The starting design is a 119-residue nanobody that sits on strands and a neighbouring loop of its target, a bacterial HicB family protein.

Target sequence: MNLTAVYVQDGEWIVAWLAEMPRVHTQGKTIEEARENLRDALELTFATKREESERNLVGKTVLQRETLAVGV

Starting nanobody: EVQLLESGGGLVQPGGSLRLSCAASGRTSSIKIVAWFRQAPGKERELVSEILLGDIINYADSVKGRFTISRDNSKNTLYLQMNSLKPEDTAVYYCNAVALRGRYAYDYWGQGTLVTVSS

Numbering runs sequentially along each chain and follows no antibody scheme. Binder Phe37, Glu50, Asn96 and Asp107 surround target Arg23. CDR1 reaches target Asp10 and His25, CDR2 covers target Trp17, and CDR3 follows the target strand from His25 to Gln27. All structures and binding changes here are computed predictions, not experimental observations. Each candidate makes swaps in the template, the best binder so far.

## Candidate 1

Q: I only have budget for swaps that improve binding. Does Asn58Arg qualify?

A: It doesn't; predicted binding is flat. In CDR2, Asn58 only grazes target Pro22. Arginine rests against it and hydrogen-bonds to the backbone of target Ala19, but the added contacts bring no clear gain, and the swap is dropped.

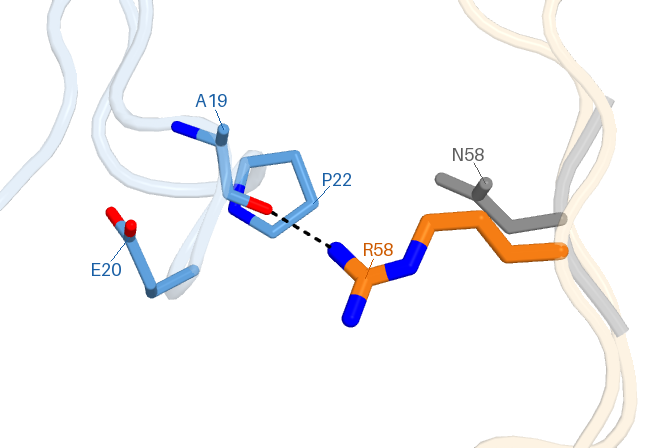
Asn58Arg near target Ala19 and Pro22, with the old side chain gray, the new one orange and target residues blue. Each close-up shows one of several predicted models, with close polar atoms joined by dashes; the text goes by what most predictions agree on, which may be fewer bonds.

## Candidate 2

Q: Where does Arg103Asn land relative to the template?

A: Below it, in the prediction. Arg103 in CDR3 forms a salt bridge with target Asp40, touches target Asn37 and makes a backbone hydrogen bond to target Thr26. Asparagine is shorter and neutral, but this candidate has no reliable pose to show which difference matters.

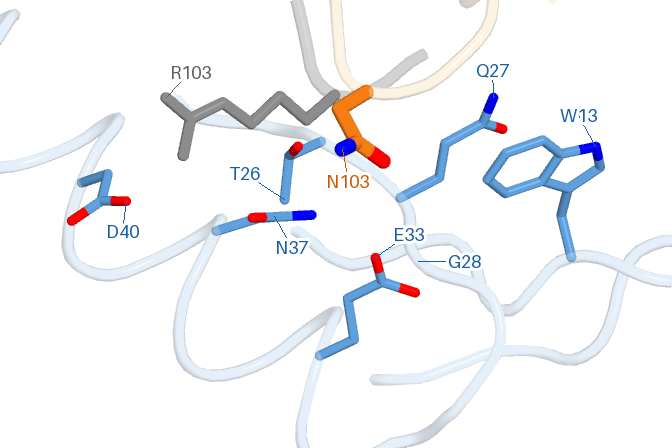
Arg103Asn near target Thr26, Asn37 and Asp40.

## Candidate 3

Q: Does Gly102Tyr compromise binding?

A: No, modelled binding is about the same. This CDR3 position keeps its backbone hydrogen bond to target Gln27, while tyrosine adds packing against target Trp13 and a hydrogen bond to target Glu33. Elsewhere, contacts are both gained and lost, perhaps cancelling the benefit. Glycine stays.

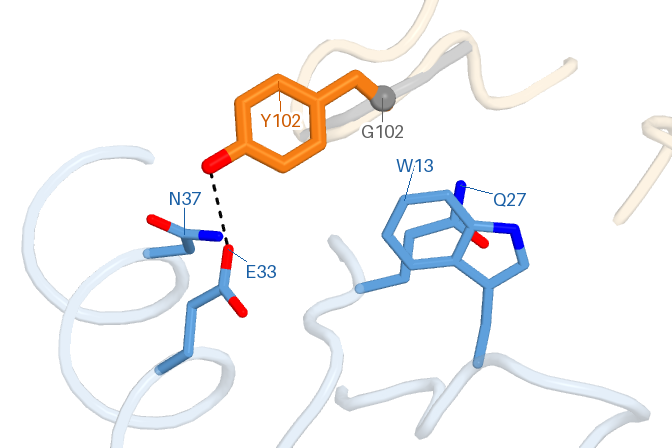
Gly102Tyr near target Trp13, Gln27 and Glu33.

## Candidate 4

Q: Is it correct to say that Glu50Ile outperforms the template?

A: No; it is predicted to underperform. Glu50 in CDR2 forms a salt bridge with target Arg23, which nonpolar isoleucine cannot do. Losing that charge pair is the likely cost, though the new pose is uncertain.

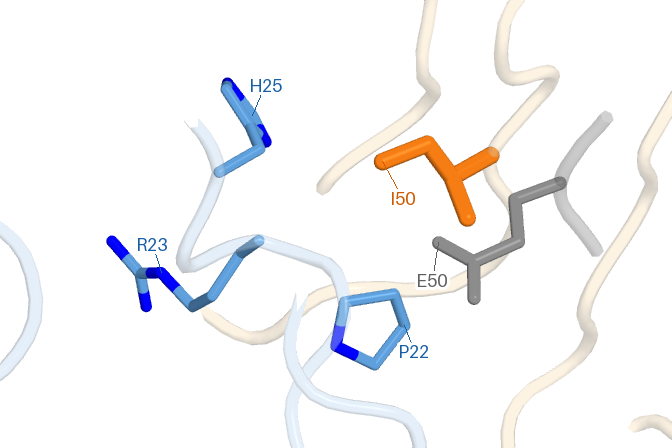
Glu50Ile near target Pro22, Arg23 and His25.

## Candidate 5

Q: If I can only afford improvements, does Leu53Ser + Arg103Pro qualify?

A: It qualifies; predicted binding goes up, and this becomes the template. In CDR2, Leu53 lies against target Val8, Asp10, Val15 and Trp17. Serine keeps only the tryptophan contact but hydrogen-bonds to target His25. Pro103 gives up the salt bridge while retaining the contacts with target Thr26 and Asn37, and its ring may steady CDR3. Neither swap is tested alone, so neither can claim the gain.

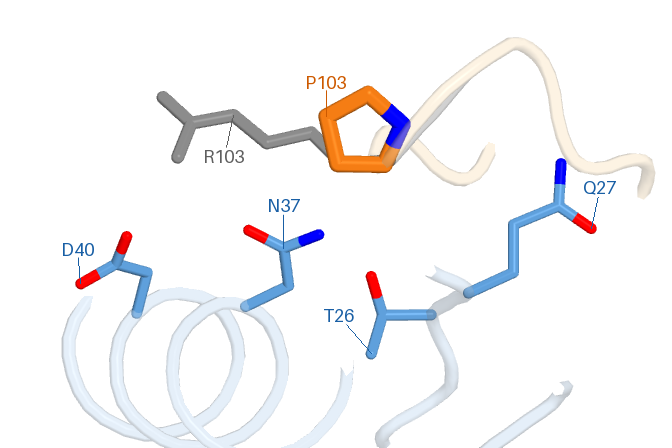
Arg103Pro near target Thr26, Asn37 and Asp40.

## Candidate 6

Q: Where does Ser53Leu + Leu100Phe + Asp107Glu land against the template?

A: Far below it in predicted binding, with no dependable pose. The swaps remove the hydroxyl that bonds to target His25, enlarge the CDR3 leucine lying along target His25 to Gln27, and lengthen an acid paired with target Arg23. Any of these could spoil the fit.

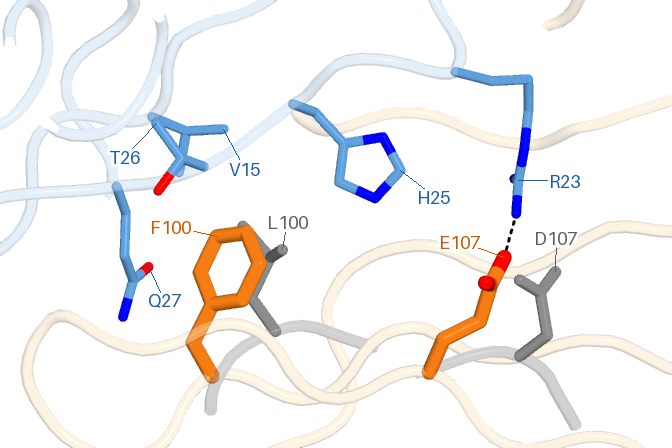
Leu100Phe + Asp107Glu near target Arg23, His25 and Gln27.

## Candidate 7

Q: Can you tell me if Ser30Gly + Ser53Pro + Leu100Ala compromises binding?

A: Yes, predicted binding is severely compromised, and the binder cannot be placed with confidence. Ser30 in CDR1 has no stable contact to lose. Proline cannot replace serine's hydrogen bond to target His25, and alanine probably covers too little of the strand beneath binder Leu100.

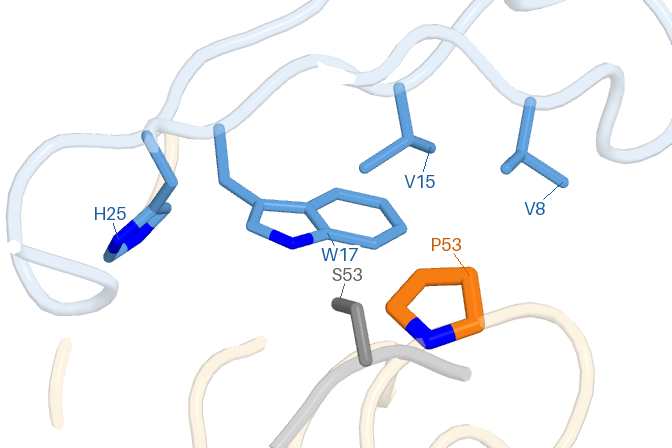
Ser53Pro near target Val15, Trp17 and His25.

## Candidate 8

Q: Is it fair to say that Lys32His + Ile33His beats the template?

A: No; it is computed to do far worse. In CDR1, His32 trades a salt bridge with target Asp10 for a hydrogen bond. His33 gains a hydrogen bond to target His25 and touches target Trp17, but leaves target Arg23. Binder Glu50 also loses its salt bridge and Ser53 its hydrogen bond, suggesting that the disturbance spreads.

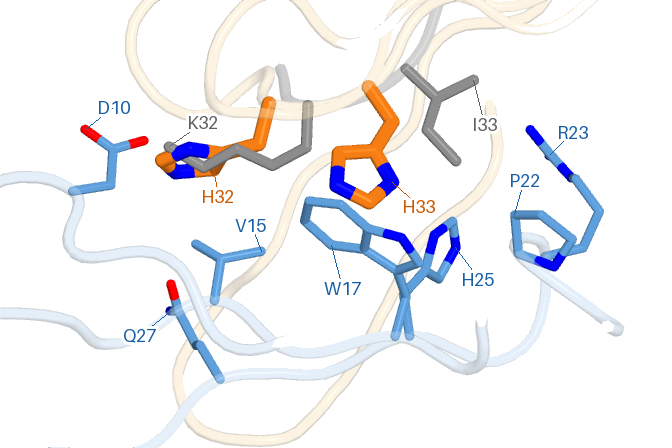
Lys32His + Ile33His near target Asp10, Trp17, Arg23 and His25.

## Candidate 9

Q: My budget covers only gains in binding. Does Gly102Ser qualify?

A: It doesn't; predicted binding falls steeply, and no trustworthy pose emerges. Gly102 bonds to target Gln27 through its backbone. Tyrosine is tolerated here in the starting design, so size alone is no explanation. Perhaps glycine's flexibility matters more beside the new Pro103.

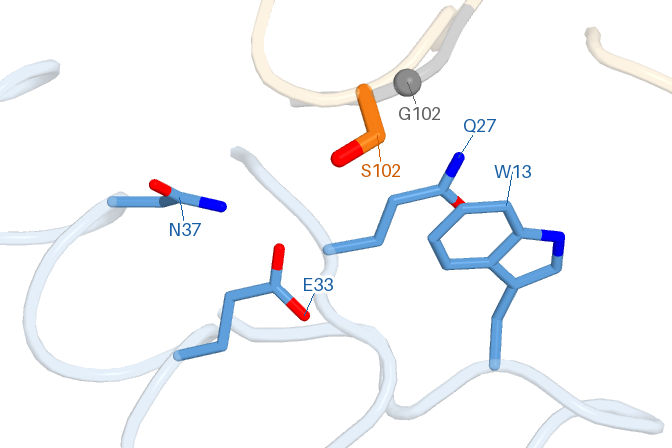
Gly102Ser near target Trp13, Gln27 and Glu33.

## Candidate 10

Q: Where does Ser53Met + Leu100Tyr stand relative to the template?

A: Far below it, as modelled. Met53 exchanges serine's hydrogen bond for broader packing, and Tyr100 adds hydrogen bonds to target His25 and Thr26. However, binder Ile33, Phe37 and Asn96 all lose contact with target Arg23. The larger side chains may push the binder away from that anchor.

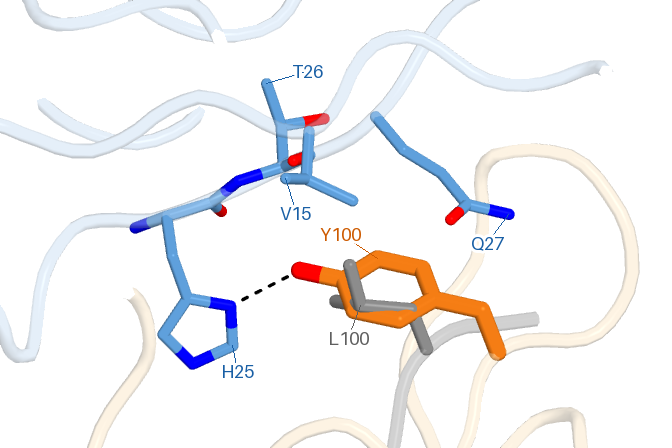
Leu100Tyr near target His25, Thr26 and Gln27.

## Candidate 11

Q: Does Ser30Gly + Ser53Pro + Arg101Ser compromise binding?

A: Yes, binding is expected to weaken. Binder position 30 still has no lasting contact, and position 101 loses a glancing touch on target Gln27. Pro53 sits against target Trp17 and His25 without serine's hydrogen bond. The separate effects cannot be untangled.

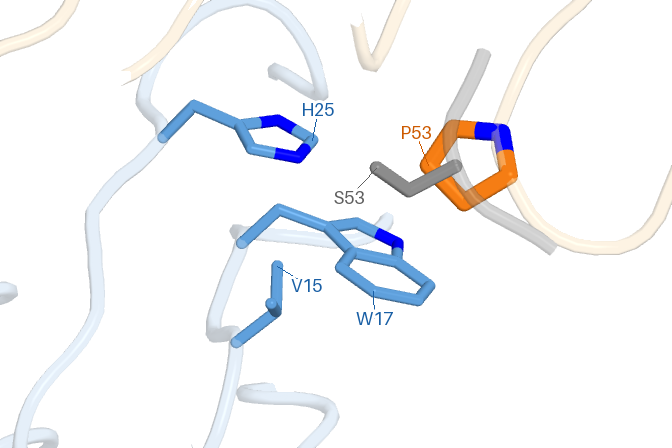
Ser53Pro beside target Val15, Trp17 and His25.

## Candidate 12

Q: Is it correct that Ser53Asn + Gly102Ala outperforms the template?

A: No; it underperforms badly in the prediction, and its pose is unresolved. Asparagine brings a larger polar group to the spot beside target His25, while alanine restricts the backbone that meets target Gln27. Given Gly102Ser, losing glycine is a plausible cause.

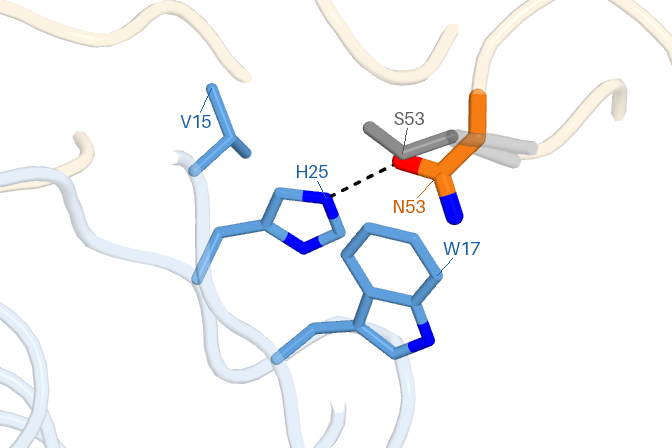
Ser53Asn near target Val15, Trp17 and His25.

## Candidate 13

Q: I can fund only improvements. Does Ser53Asn + Leu100Asn qualify?

A: It doesn't; computed binding drops sharply. Besides altering the hydrogen-bond partner of target His25, this pair replaces a greasy side chain on the target strand with an amide that is costly to bury. Without a reliable pose, that explanation remains tentative.

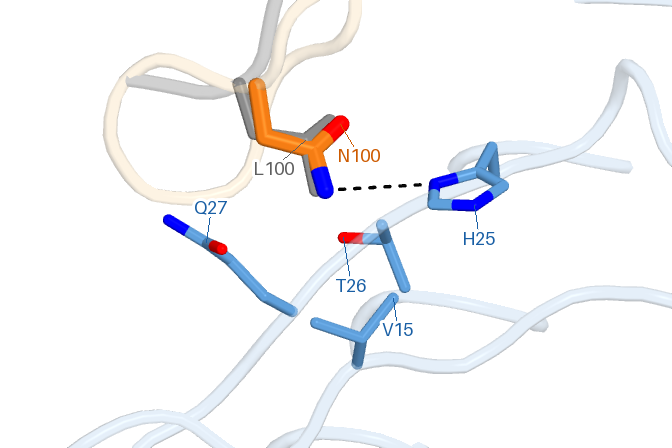
Leu100Asn near target His25, Thr26 and Gln27.

## Candidate 14

Q: Where does Val98Leu land relative to the template?

A: Above it in predicted binding, so the swap is carried forward. Val98 in CDR3 scarcely reaches target Arg23. Leucine, one carbon longer, settles against both target Arg23 and His25, apparently filling spare room between residues the binder already holds.

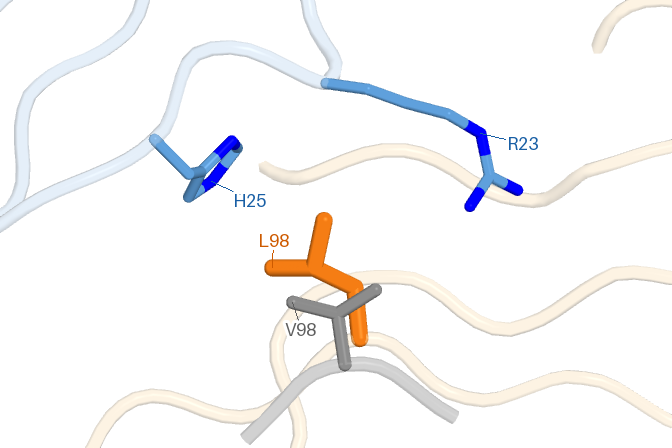
Val98Leu near target Arg23 and His25.

## Candidate 15

Q: Can you tell me if Val34Met compromises binding?

A: Predicted binding is intact, though no better, so the template stands. Neither side chain at this CDR1 position makes a steady target contact. Binder Leu52 gains packing against target Trp17, while Ser53 lets go of target Trp17 and His25.

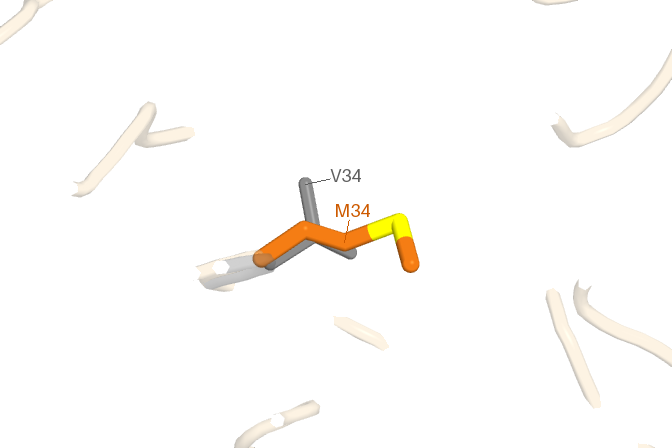
Val34Met, with no target residue close enough to draw.

## Candidate 16

Q: Is it correct to say that Val34Met + Gly54Ala + Tyr106Phe outperforms the template?

A: Yes, it is predicted to, and it becomes the template. Gly54 only brushes target Trp17, and none of the new residues, one in each CDR, holds the target steadily. The shifts elsewhere match those of Val34Met alone, so the contacts do not explain the gain. An effect on loop shape is possible.

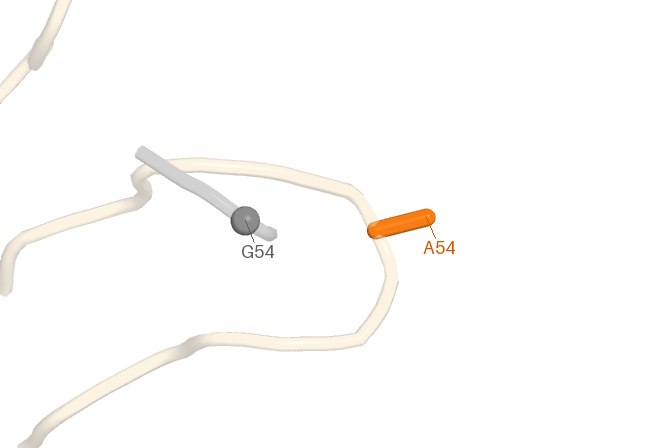
Gly54Ala, with the old binder laid onto the new pose and no target residue close enough to draw.

## Candidate 17

Q: With budget only for stronger binding, does Asp107Thr qualify?

A: It doesn't; modelled binding is flat, and aspartate stays. Threonine reduces this CDR3 salt bridge with target Arg23 to a faint touch. The bridge seems dispensable, perhaps because binder Glu50 still supplies a negative charge.

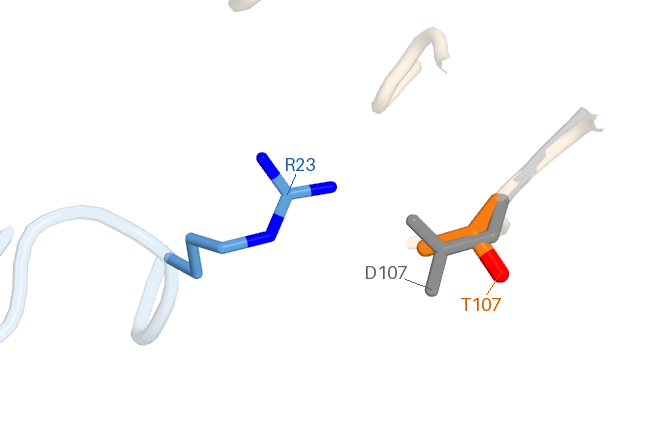
Asp107Thr near target Arg23.

## Candidate 18

Q: Where does Leu52Phe + Asn96Gln land against the template?

A: Far below it, by prediction. In CDR2, Phe52 keeps leucine's contact with target Pro22 but loses target Trp17. In CDR3, Gln96 still hydrogen-bonds to target Arg23, while binder Asp107 loses its salt bridge. Since Asp107Thr tolerates that loss, poor fit of the larger side chains is the likelier cause.

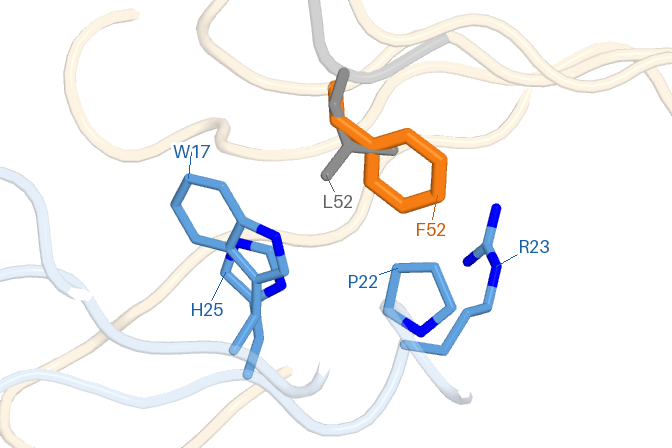
Leu52Phe near target Trp17, Pro22 and Arg23.

## What this target wants

The best design is candidate 16, carrying Val34Met + Leu53Ser + Gly54Ala + Val98Leu + Arg103Pro + Tyr106Phe. It is predicted to bind far better than the start, with a confidently modelled interface.

Final sequence: EVQLLESGGGLVQPGGSLRLSCAASGRTSSIKIMAWFRQAPGKERELVSEILSADIINYADSVKGRFTISRDNSKNTLYLQMNSLKPEDTAVYYCNALALRGPYAFDYWGQGTLVTVSS

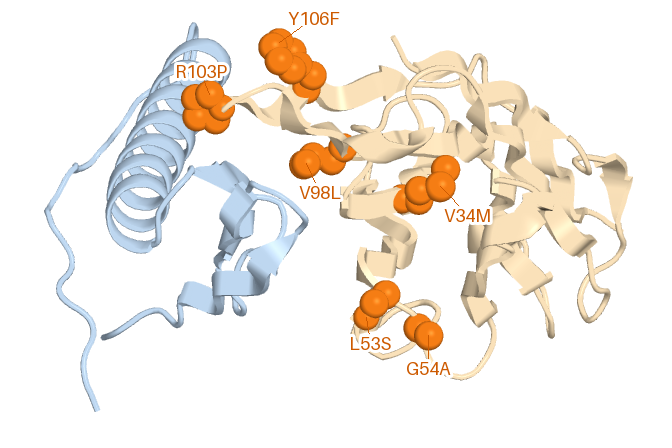
The whole final complex, with the target pale blue, the binder pale orange and side chains that differ from the start as orange spheres.

The predictions favor a binder that encloses target Arg23 and His25. That means an acid at binder position 50, a hydrogen-bonding Asn96, and nonpolar packing from Ile33, Phe37 and Leu98; the acid at 107 appears optional. Alongside, the binder's positive Lys32 pairs with target Asp10, and its Leu52 covers target Trp17 and Pro22.

Along target His25 to Gln27, they favor the binder's medium-sized, nonpolar Leu100 and backbone hydrogen bonds from Gly102 and Pro103. Proline is supported only together with Ser53, and every replacement of Leu100 comes with other swaps, so those preferences are less certain.

They disfavor making Glu50 nonpolar, replacing the glycine beside Pro103, putting histidines at both 32 and 33, and enlarging side chains in pairs at 53 and 100 or at 52 and 96. Extra hydrogen bonds are no guarantee of a predicted gain, especially when the hold on target Arg23 loosens.